Tuning a minibinder against a cupin domain protein

The target is a cupin type-2 domain-containing protein from Pseudomonadota, possibly a single domain of it. Its site spans strands and loops and mixes charged with hydrophobic side chains.

Target sequence: MNRFTQFTAAAASLLLATAVQAQAPAPKFDAKGIARTETVRSAFDAEREAIQVRVDFKPGASFPLHSHPGAEIAYVLSGSIEYVLEGKTVRLQAGESLFIPAGARHSATNVGAEVCSELATYVVDKNQPIVILAK

Starting binder, a helical design of 81 residues: MTPEEAAEEIFRRITKNLKAYFAIRDLMYEAQRTDMENDTIATKAIAIIKKHGLSDLPDEELTKAVKLLVENGDLQSLAYQ

Folding the sequences together gives this model.
């Protein structure tokens, strides 16, 4: 008399998923320890485009001070990022956001010990350079 | 002029020439989509810089400066910052 044989889990159909897994391009870190991956580029309206970029930072990596001809929303995906926005320091953790007004000078630095990431969303004039370096 | 100083000057000139800027931005967009190697990016960027008259440097010095712009992510920042 056998009560139970349910533990014969024939989960043998693991279906080696590694054979069918898509190969997305890996982030490419530059020599300053930053990797940029465009995730969205689309017309926003007749004069503007919407751009979204995942930015990965090695520890201590930073962007130079700059501005855009449009707004940016920076959302921290992971880790800790210190922004300087119009001379004021703001430190954000994963799940927090920063609104960067059009023309506002800003920079960002990974102040943590691990790789951090942000998702940057821009709505910018499509007929101007996206980056304007500040002194 | 150091390679770093030359790279910085070339970058400024790109940002002040809209036709060159958009050519570089299109190159960087293509580079991401096709997983373009850095040396190929540098070669194509040099061609754009020369086409728009943005440098008087000898080829060797221009190549060093443009390779720095590529390696440091400066050209990518024109498209994605």
């Amino acid at each position: 008399m056998n009560r139970f044989t349910q533990f014969t889990a024939a989960a043998a159909s693991l279906l080696l998923a590694t054979a069918v897994q898509a190969q997305a391009p890996a982030p490419k870190f530059d020599a300053k320890g930053i990797a940029r991956t465009e995730t969205v580029r689309s017309a926003f309206d007749a004069e503007r485009e919407a751009i979204q970029v995942r930015v990965d930072f090695k520890p201590g990596a930073s962007f130079p001070l700059h501005s855009h001809p449009g707004a940016e929303i920076a959302y921290v995906l992971s880790g800790s990022i210190e922004y300087v926005l119009e001379g004021k320091t703001v430190r954000l953790q994963a799940g927090e956001s920063l609104f960067i007004p059009a023309g506002a000078r800003h920079s960002a630095t990974n102040v943590g010990a691990e790789v951090c990431s942000e998702l940057a969303t821009y709505v910018v004039d499509k007929n101007q350079p996206i980056v304007i370096l500040a002194k | 002029m150091t390679p770093e100083e030359a790279a910085e000057e070339i970058f400024r000139r790109i940002t002040k020439n809209l036709k060159a800027y958009f050519a570089i931005r299109d190159l960087m967009y293509e580079a991401q989509r096709t997983d373009m190697e850095n040396d190929t990016i540098a070669t194509k960027a040099i061609a754009i810089i020369k086409k728009h008259g943005l440098s008087d440097l000898p080829d060797e010095e221009l190549t060093k400066a443009v390779k720095l712009l590529v390696e440091n992510g400066d050209l990518q920042s024109l498209a994605y910052q």

All structures and binding effects here are predicted by computation, not measured. Each mutant alters the template, meaning the best binder so far, and its mutations carry forward only if it becomes the new template.

Problem: Methionine 36 goes to aspartate, asparagine 72 to serine and leucine 78 to isoleucine. The originals respectively bond to target Lys28 through the backbone, rest against Lys32, and graze Ile130 and Val131. Would dropping this mutant mean missing a better binder?

Solution: No, predicted binding is about the same. The Lys28 bond survives, probably because it needs no particular side chain, while binder Ser72 only brushes the target.

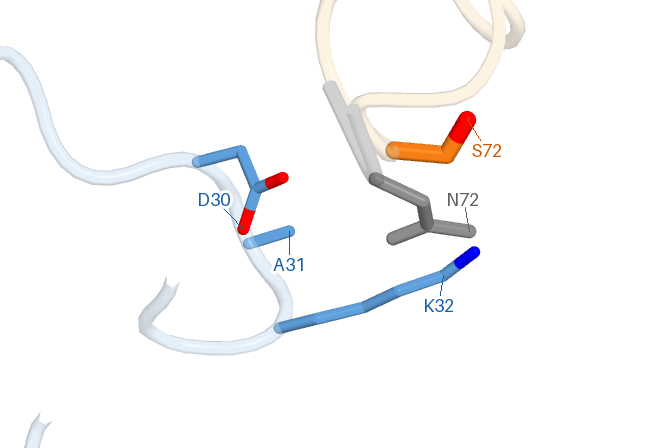
Asparagine 72 to serine, with the old side chain gray, the new one orange, and target Asp30, Ala31 and Lys32 blue. The close-ups each come from a single predicted structure, whose polar contacts are dashed; only those that persist from model to model count as bonds in the text.

Problem: Glycine 73 and tyrosine 80 go to methionine, and glutamine 81 to glutamate. The glycine backbone bonds to target Arg36, the tyrosine lies against Arg36, Glu38 and Val53, and the glutamine against Phe63, His66 and Val131. Does complementarity improve?

Solution: No, modelled binding worsens, and no reliable complex emerges. Losing the aromatic ring may contribute, but no mutation is isolated.

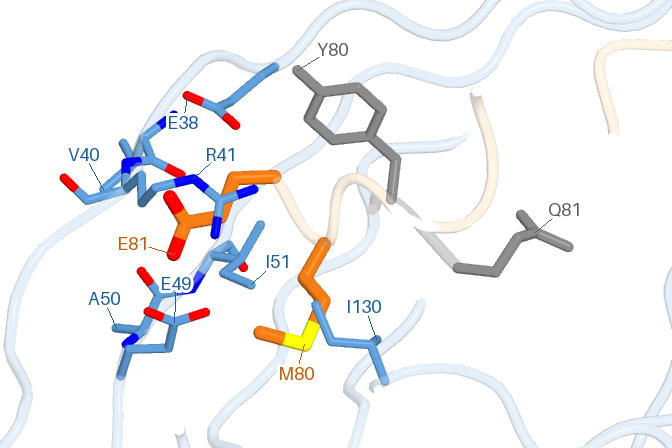
Glutamine 81 to glutamate and tyrosine 80 to methionine, overlaid on the template's pose near target Glu38, Arg41 and Ile51.

Problem: Glutamine 32 goes to arginine, and leucine 78 and alanine 79 to glycine. The glutamine bonds to the target's Glu38 backbone, the leucine grazes Val131, and the alanine backbone bonds to Arg41. Does binding improve?

Solution: No, it is predicted to weaken, leaving the binder's placement uncertain. The flexible glycines may loosen its last helix.

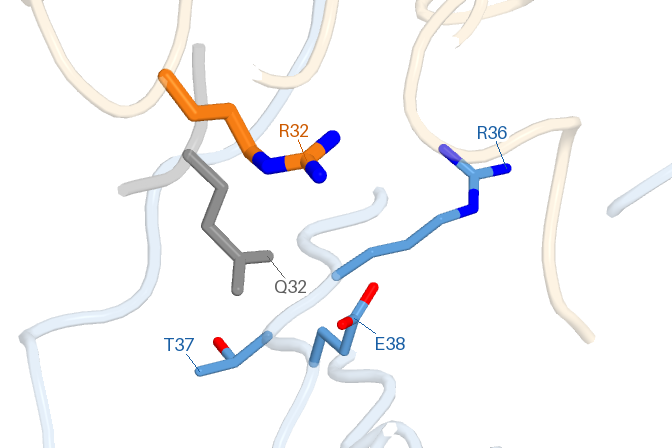
Glutamine 32 to arginine, beside target Arg36, Thr37 and Glu38.

Problem: Threonine 15, which skims target Pro129 and Val131, goes to valine. Is that a gain or a loss?

Solution: A predicted loss, with no dependable pose. Valine replaces a hydroxyl with a methyl, but such faint contacts do not explain the result.

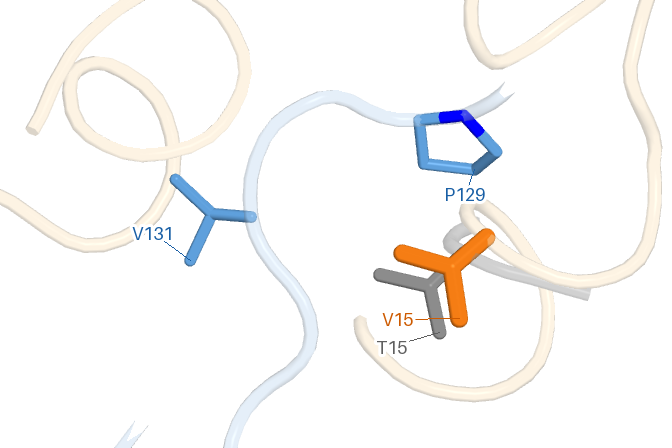
Threonine 15 to valine, near target Pro129 and Val131.

Problem: Threonine 15 to valine joins methionine 36 to tyrosine and glycine 73 to proline. The latter two positions bond through their backbones to target Lys28 and Arg36. Is this worth synthesizing for tighter binding?

Solution: No, it is expected to bind worse and cannot be placed reliably. Proline may strain the loop, though the valine alone already hurts.

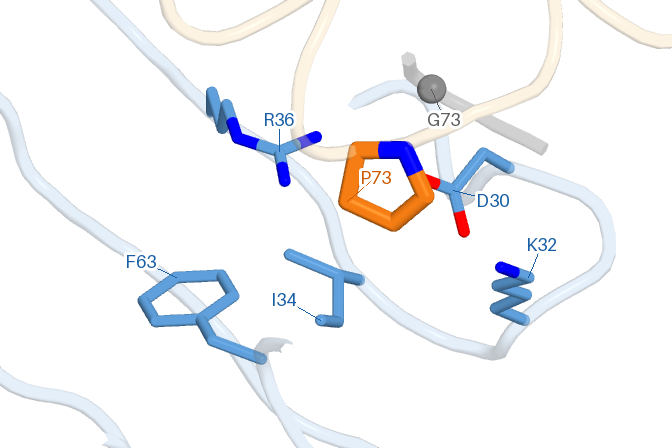
Glycine 73 to proline, overlaid on the template's pose near target Asp30, Lys32 and Arg36.

Problem: Asparagine 72 goes to serine, glutamine 76 to tyrosine and glutamine 81 to isoleucine. The originals respectively touch target Lys32, graze Arg36, and meet Phe63, His66 and Val131. Would skipping this mutant cost us a better binder?

Solution: No, computed binding is much the same. Binder Tyr76 leans on target Arg36, and Ile81 on target Phe63, His68 and Tyr122, perhaps just offsetting the contacts given up.

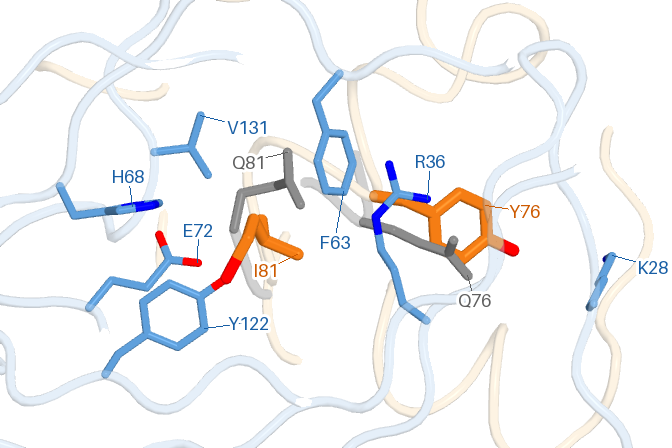
Glutamine 81 to isoleucine and glutamine 76 to tyrosine, among target Arg36, Phe63, His68 and Tyr122.

Problem: Tyrosine 21 goes to glutamate, leucine 78 to isoleucine and tyrosine 80 to phenylalanine. The originals respectively cover target Pro129, brush Val131, and lie against Arg36, Glu38 and Val53. Does the interface fit better?

Solution: No, predicted binding declines, without a trustworthy pose. Glutamate seems a poor partner for proline's nonpolar ring, but any of the three could be responsible.

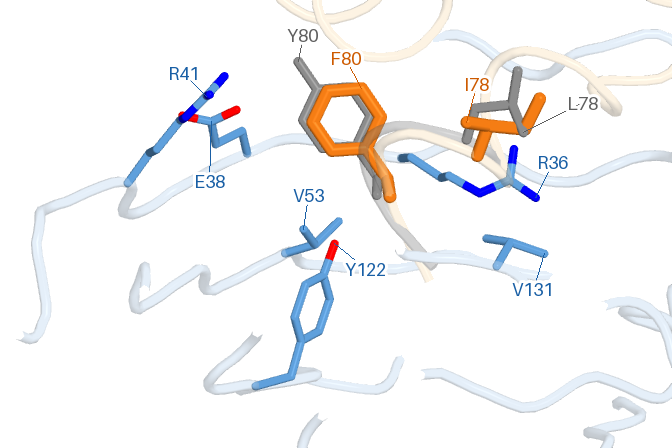
Tyrosine 80 to phenylalanine and leucine 78 to isoleucine, near target Arg36, Glu38, Val53 and Val131.

Problem: Binder Tyr21 rests on target Pro129 and hydrogen-bonds to the Ile130 backbone. Does tyrosine 21 to glutamine improve binding?

Solution: No, modelled binding worsens, and the pose becomes uncertain. Glutamine can hydrogen-bond but, like glutamate, lacks the ring that probably suits this loop.

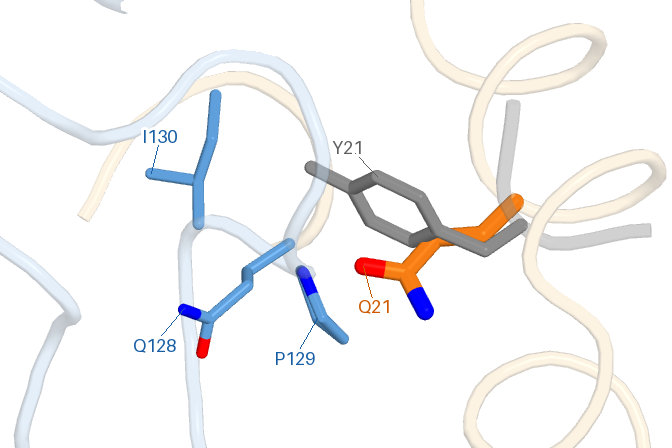
Tyrosine 21 to glutamine, beside target Gln128, Pro129 and Ile130.

Problem: Phenylalanine 22 goes to leucine, methionine 36 to histidine and tyrosine 80 to glutamate. The originals respectively contact target Asn127, Lys28 and the patch around Glu38. Is this a gain or a loss?

Solution: Seemingly a loss, with no convincing complex predicted. The glutamate may repel target Glu38, though its effect is not isolated.

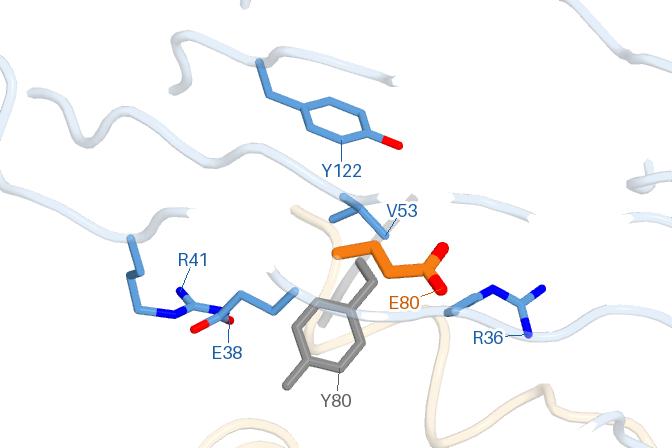
Tyrosine 80 to glutamate, overlaid on the template's pose near target Arg36, Glu38 and Val53.

Problem: Binder Leu78 only grazes target Ile130 and Val131. Is leucine 78 to isoleucine alone worth making for tighter binding?

Solution: No, weaker binding is predicted, with no settled placement. The contacts do not explain why, and the first mutant tolerates this mutation alongside others.

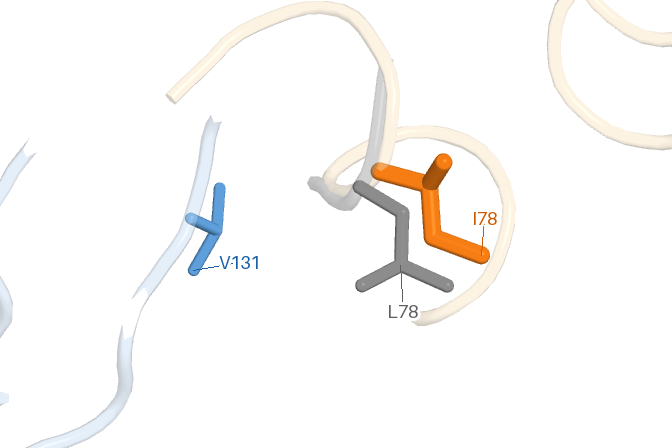
Leucine 78 to isoleucine, beside target Val131.

Problem: Binder Gln32 hydrogen-bonds to the backbone of target Glu38. Would dropping glutamine 32 to asparagine mean missing a better binder?

Solution: Yes, predicted binding is far better, and this becomes the template. Binder Asn32 bonds to the backbones of both target Arg36 and Glu38, suggesting that the shorter amide fits this strand better. Binder Arg25 also trades a salt bridge with target Glu49 for a bond to the Lys126 backbone, escaping the like charge of Arg41.

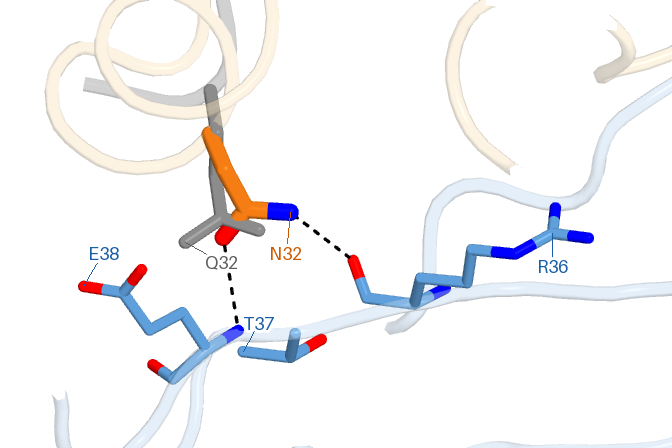
Glutamine 32 to asparagine, beside target Arg36, Thr37 and Glu38.

Problem: Binder Tyr80 now sits against target Arg36, Glu38, Ile51 and Val53 and hydrogen-bonds to Glu38. Does tyrosine 80 to phenylalanine improve complementarity?

Solution: No, computed binding is far worse. The ring keeps most of its packing but loses target Ile51 and the Glu38 bond, so the hydroxyl probably anchors it.

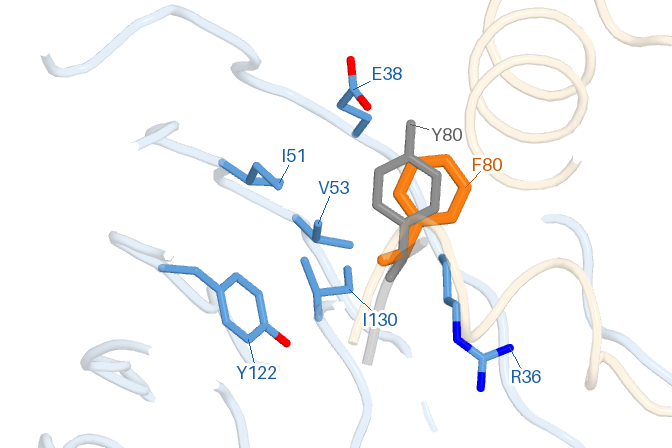
Tyrosine 80 to phenylalanine, among target Arg36, Glu38, Ile51 and Val53.

Problem: Asparagine 32 goes to alanine, methionine 36 to glutamine and glutamine 81 to tyrosine. The asparagine bonds to target Arg36 and Glu38, the methionine to Lys28, and the glutamine to Arg36, His68 and Tyr122. Does binding improve?

Solution: No, it is predicted to fall sharply. Binder Tyr81 nestles among target Phe63, His66, His68 and Tyr122, but binder positions 32 and 36 lose steady contact, a likely cost.

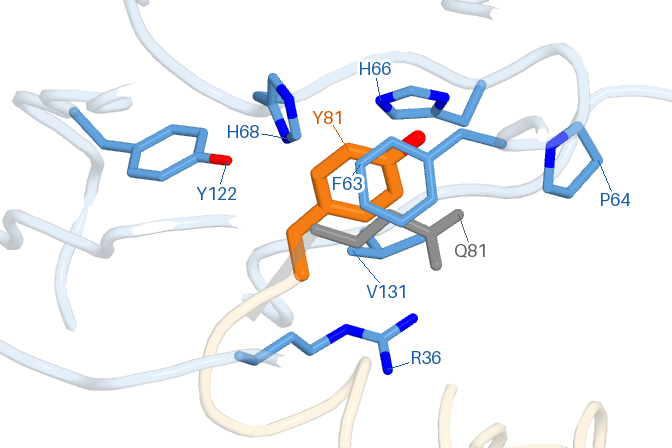
Glutamine 81 to tyrosine, among target Phe63, His66, His68 and Tyr122.

Problem: In this template, Thr15 has no lasting contact with the target. Is threonine 15 to valine a gain or a loss here?

Solution: A large predicted loss, with no reliable pose. The contacts offer no explanation, so the effect may lie within the binder.

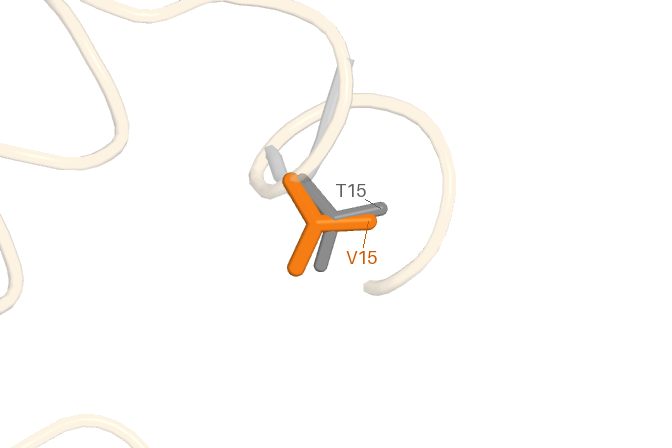
Threonine 15 to valine, overlaid on the template's pose with no target residue close enough to draw.

Problem: Binder Gly73 now lightly touches target Asp30 and Arg36. Is glycine 73 to lysine worth synthesizing for tighter binding?

Solution: No, it is expected to bind far worse, and its placement is unclear. The loop may need glycine's small size or backbone freedom, which would also fit the methionine and proline results.

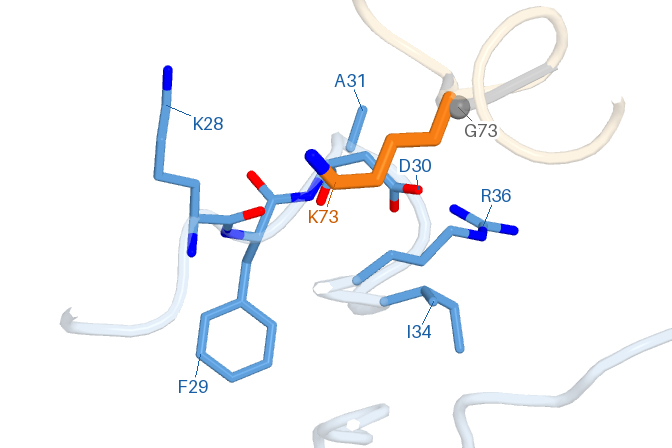
Glycine 73 to lysine, overlaid on the template's pose near target Lys28, Asp30 and Arg36.

Problem: Phenylalanines 11 and 22 go to leucine, and threonine 15 to valine. Binder Phe11 grazes target Leu133, Phe22 lies against target Asn127 and Gln128, and Thr15 has no steady partner. Would dropping this mutant mean missing a better binder?

Solution: Yes, modelled binding is far better, and it becomes the template. Of the three new residues, only Leu22 holds a contact, with target Asn127. Elsewhere, binder Tyr29 meets target Ile51, while binder Asn38 and Ser77 bond to target Lys28 and Arg36 respectively. The helices may repack to accommodate the otherwise harmful valine, but no single mutation can be credited.

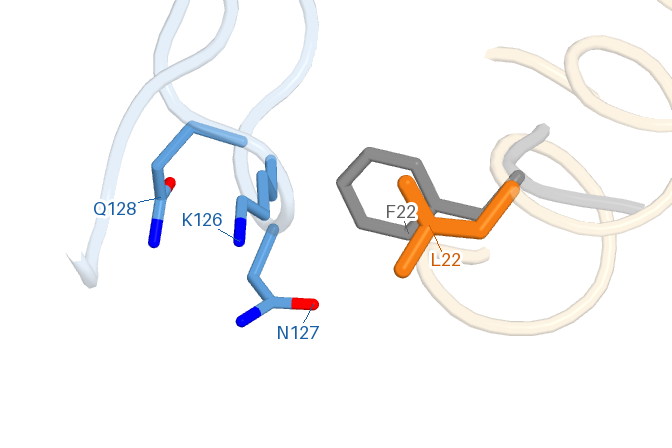
Phenylalanine 22 to leucine, beside target Lys126, Asn127 and Gln128.

The best design combines glutamine 32 to asparagine with those three mutations. Its interface is confidently modelled, and it is predicted to bind far better than the starting binder.

Final sequence: MTPEEAAEEILRRIVKNLKAYLAIRDLMYEANRTDMENDTIATKAIAIIKKHGLSDLPDEELTKAVKLLVENGDLQSLAYQ

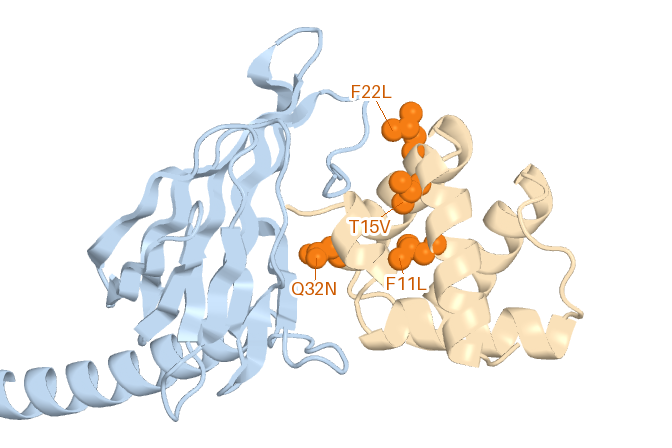
The final complex, with the target pale blue, the binder pale orange and side chains that differ from the start as orange spheres.

Against this target, the predictions favor a short amide at binder position 32 to bond with the strand backbone, tyrosine at 80 to pack on the strands and bond to target Glu38, and tyrosine at 21 to cover target Pro129. They also favor glycine at 73, and leucines at 11 and 22 as a set with valine at 15. Binder positions 36, 72, 76 and 81 tolerate some combined changes. The predictions argue against removing either tyrosine's ring or the hydroxyl at 80, enlarging residue 73, or introducing valine at 15 or isoleucine at 78 alone.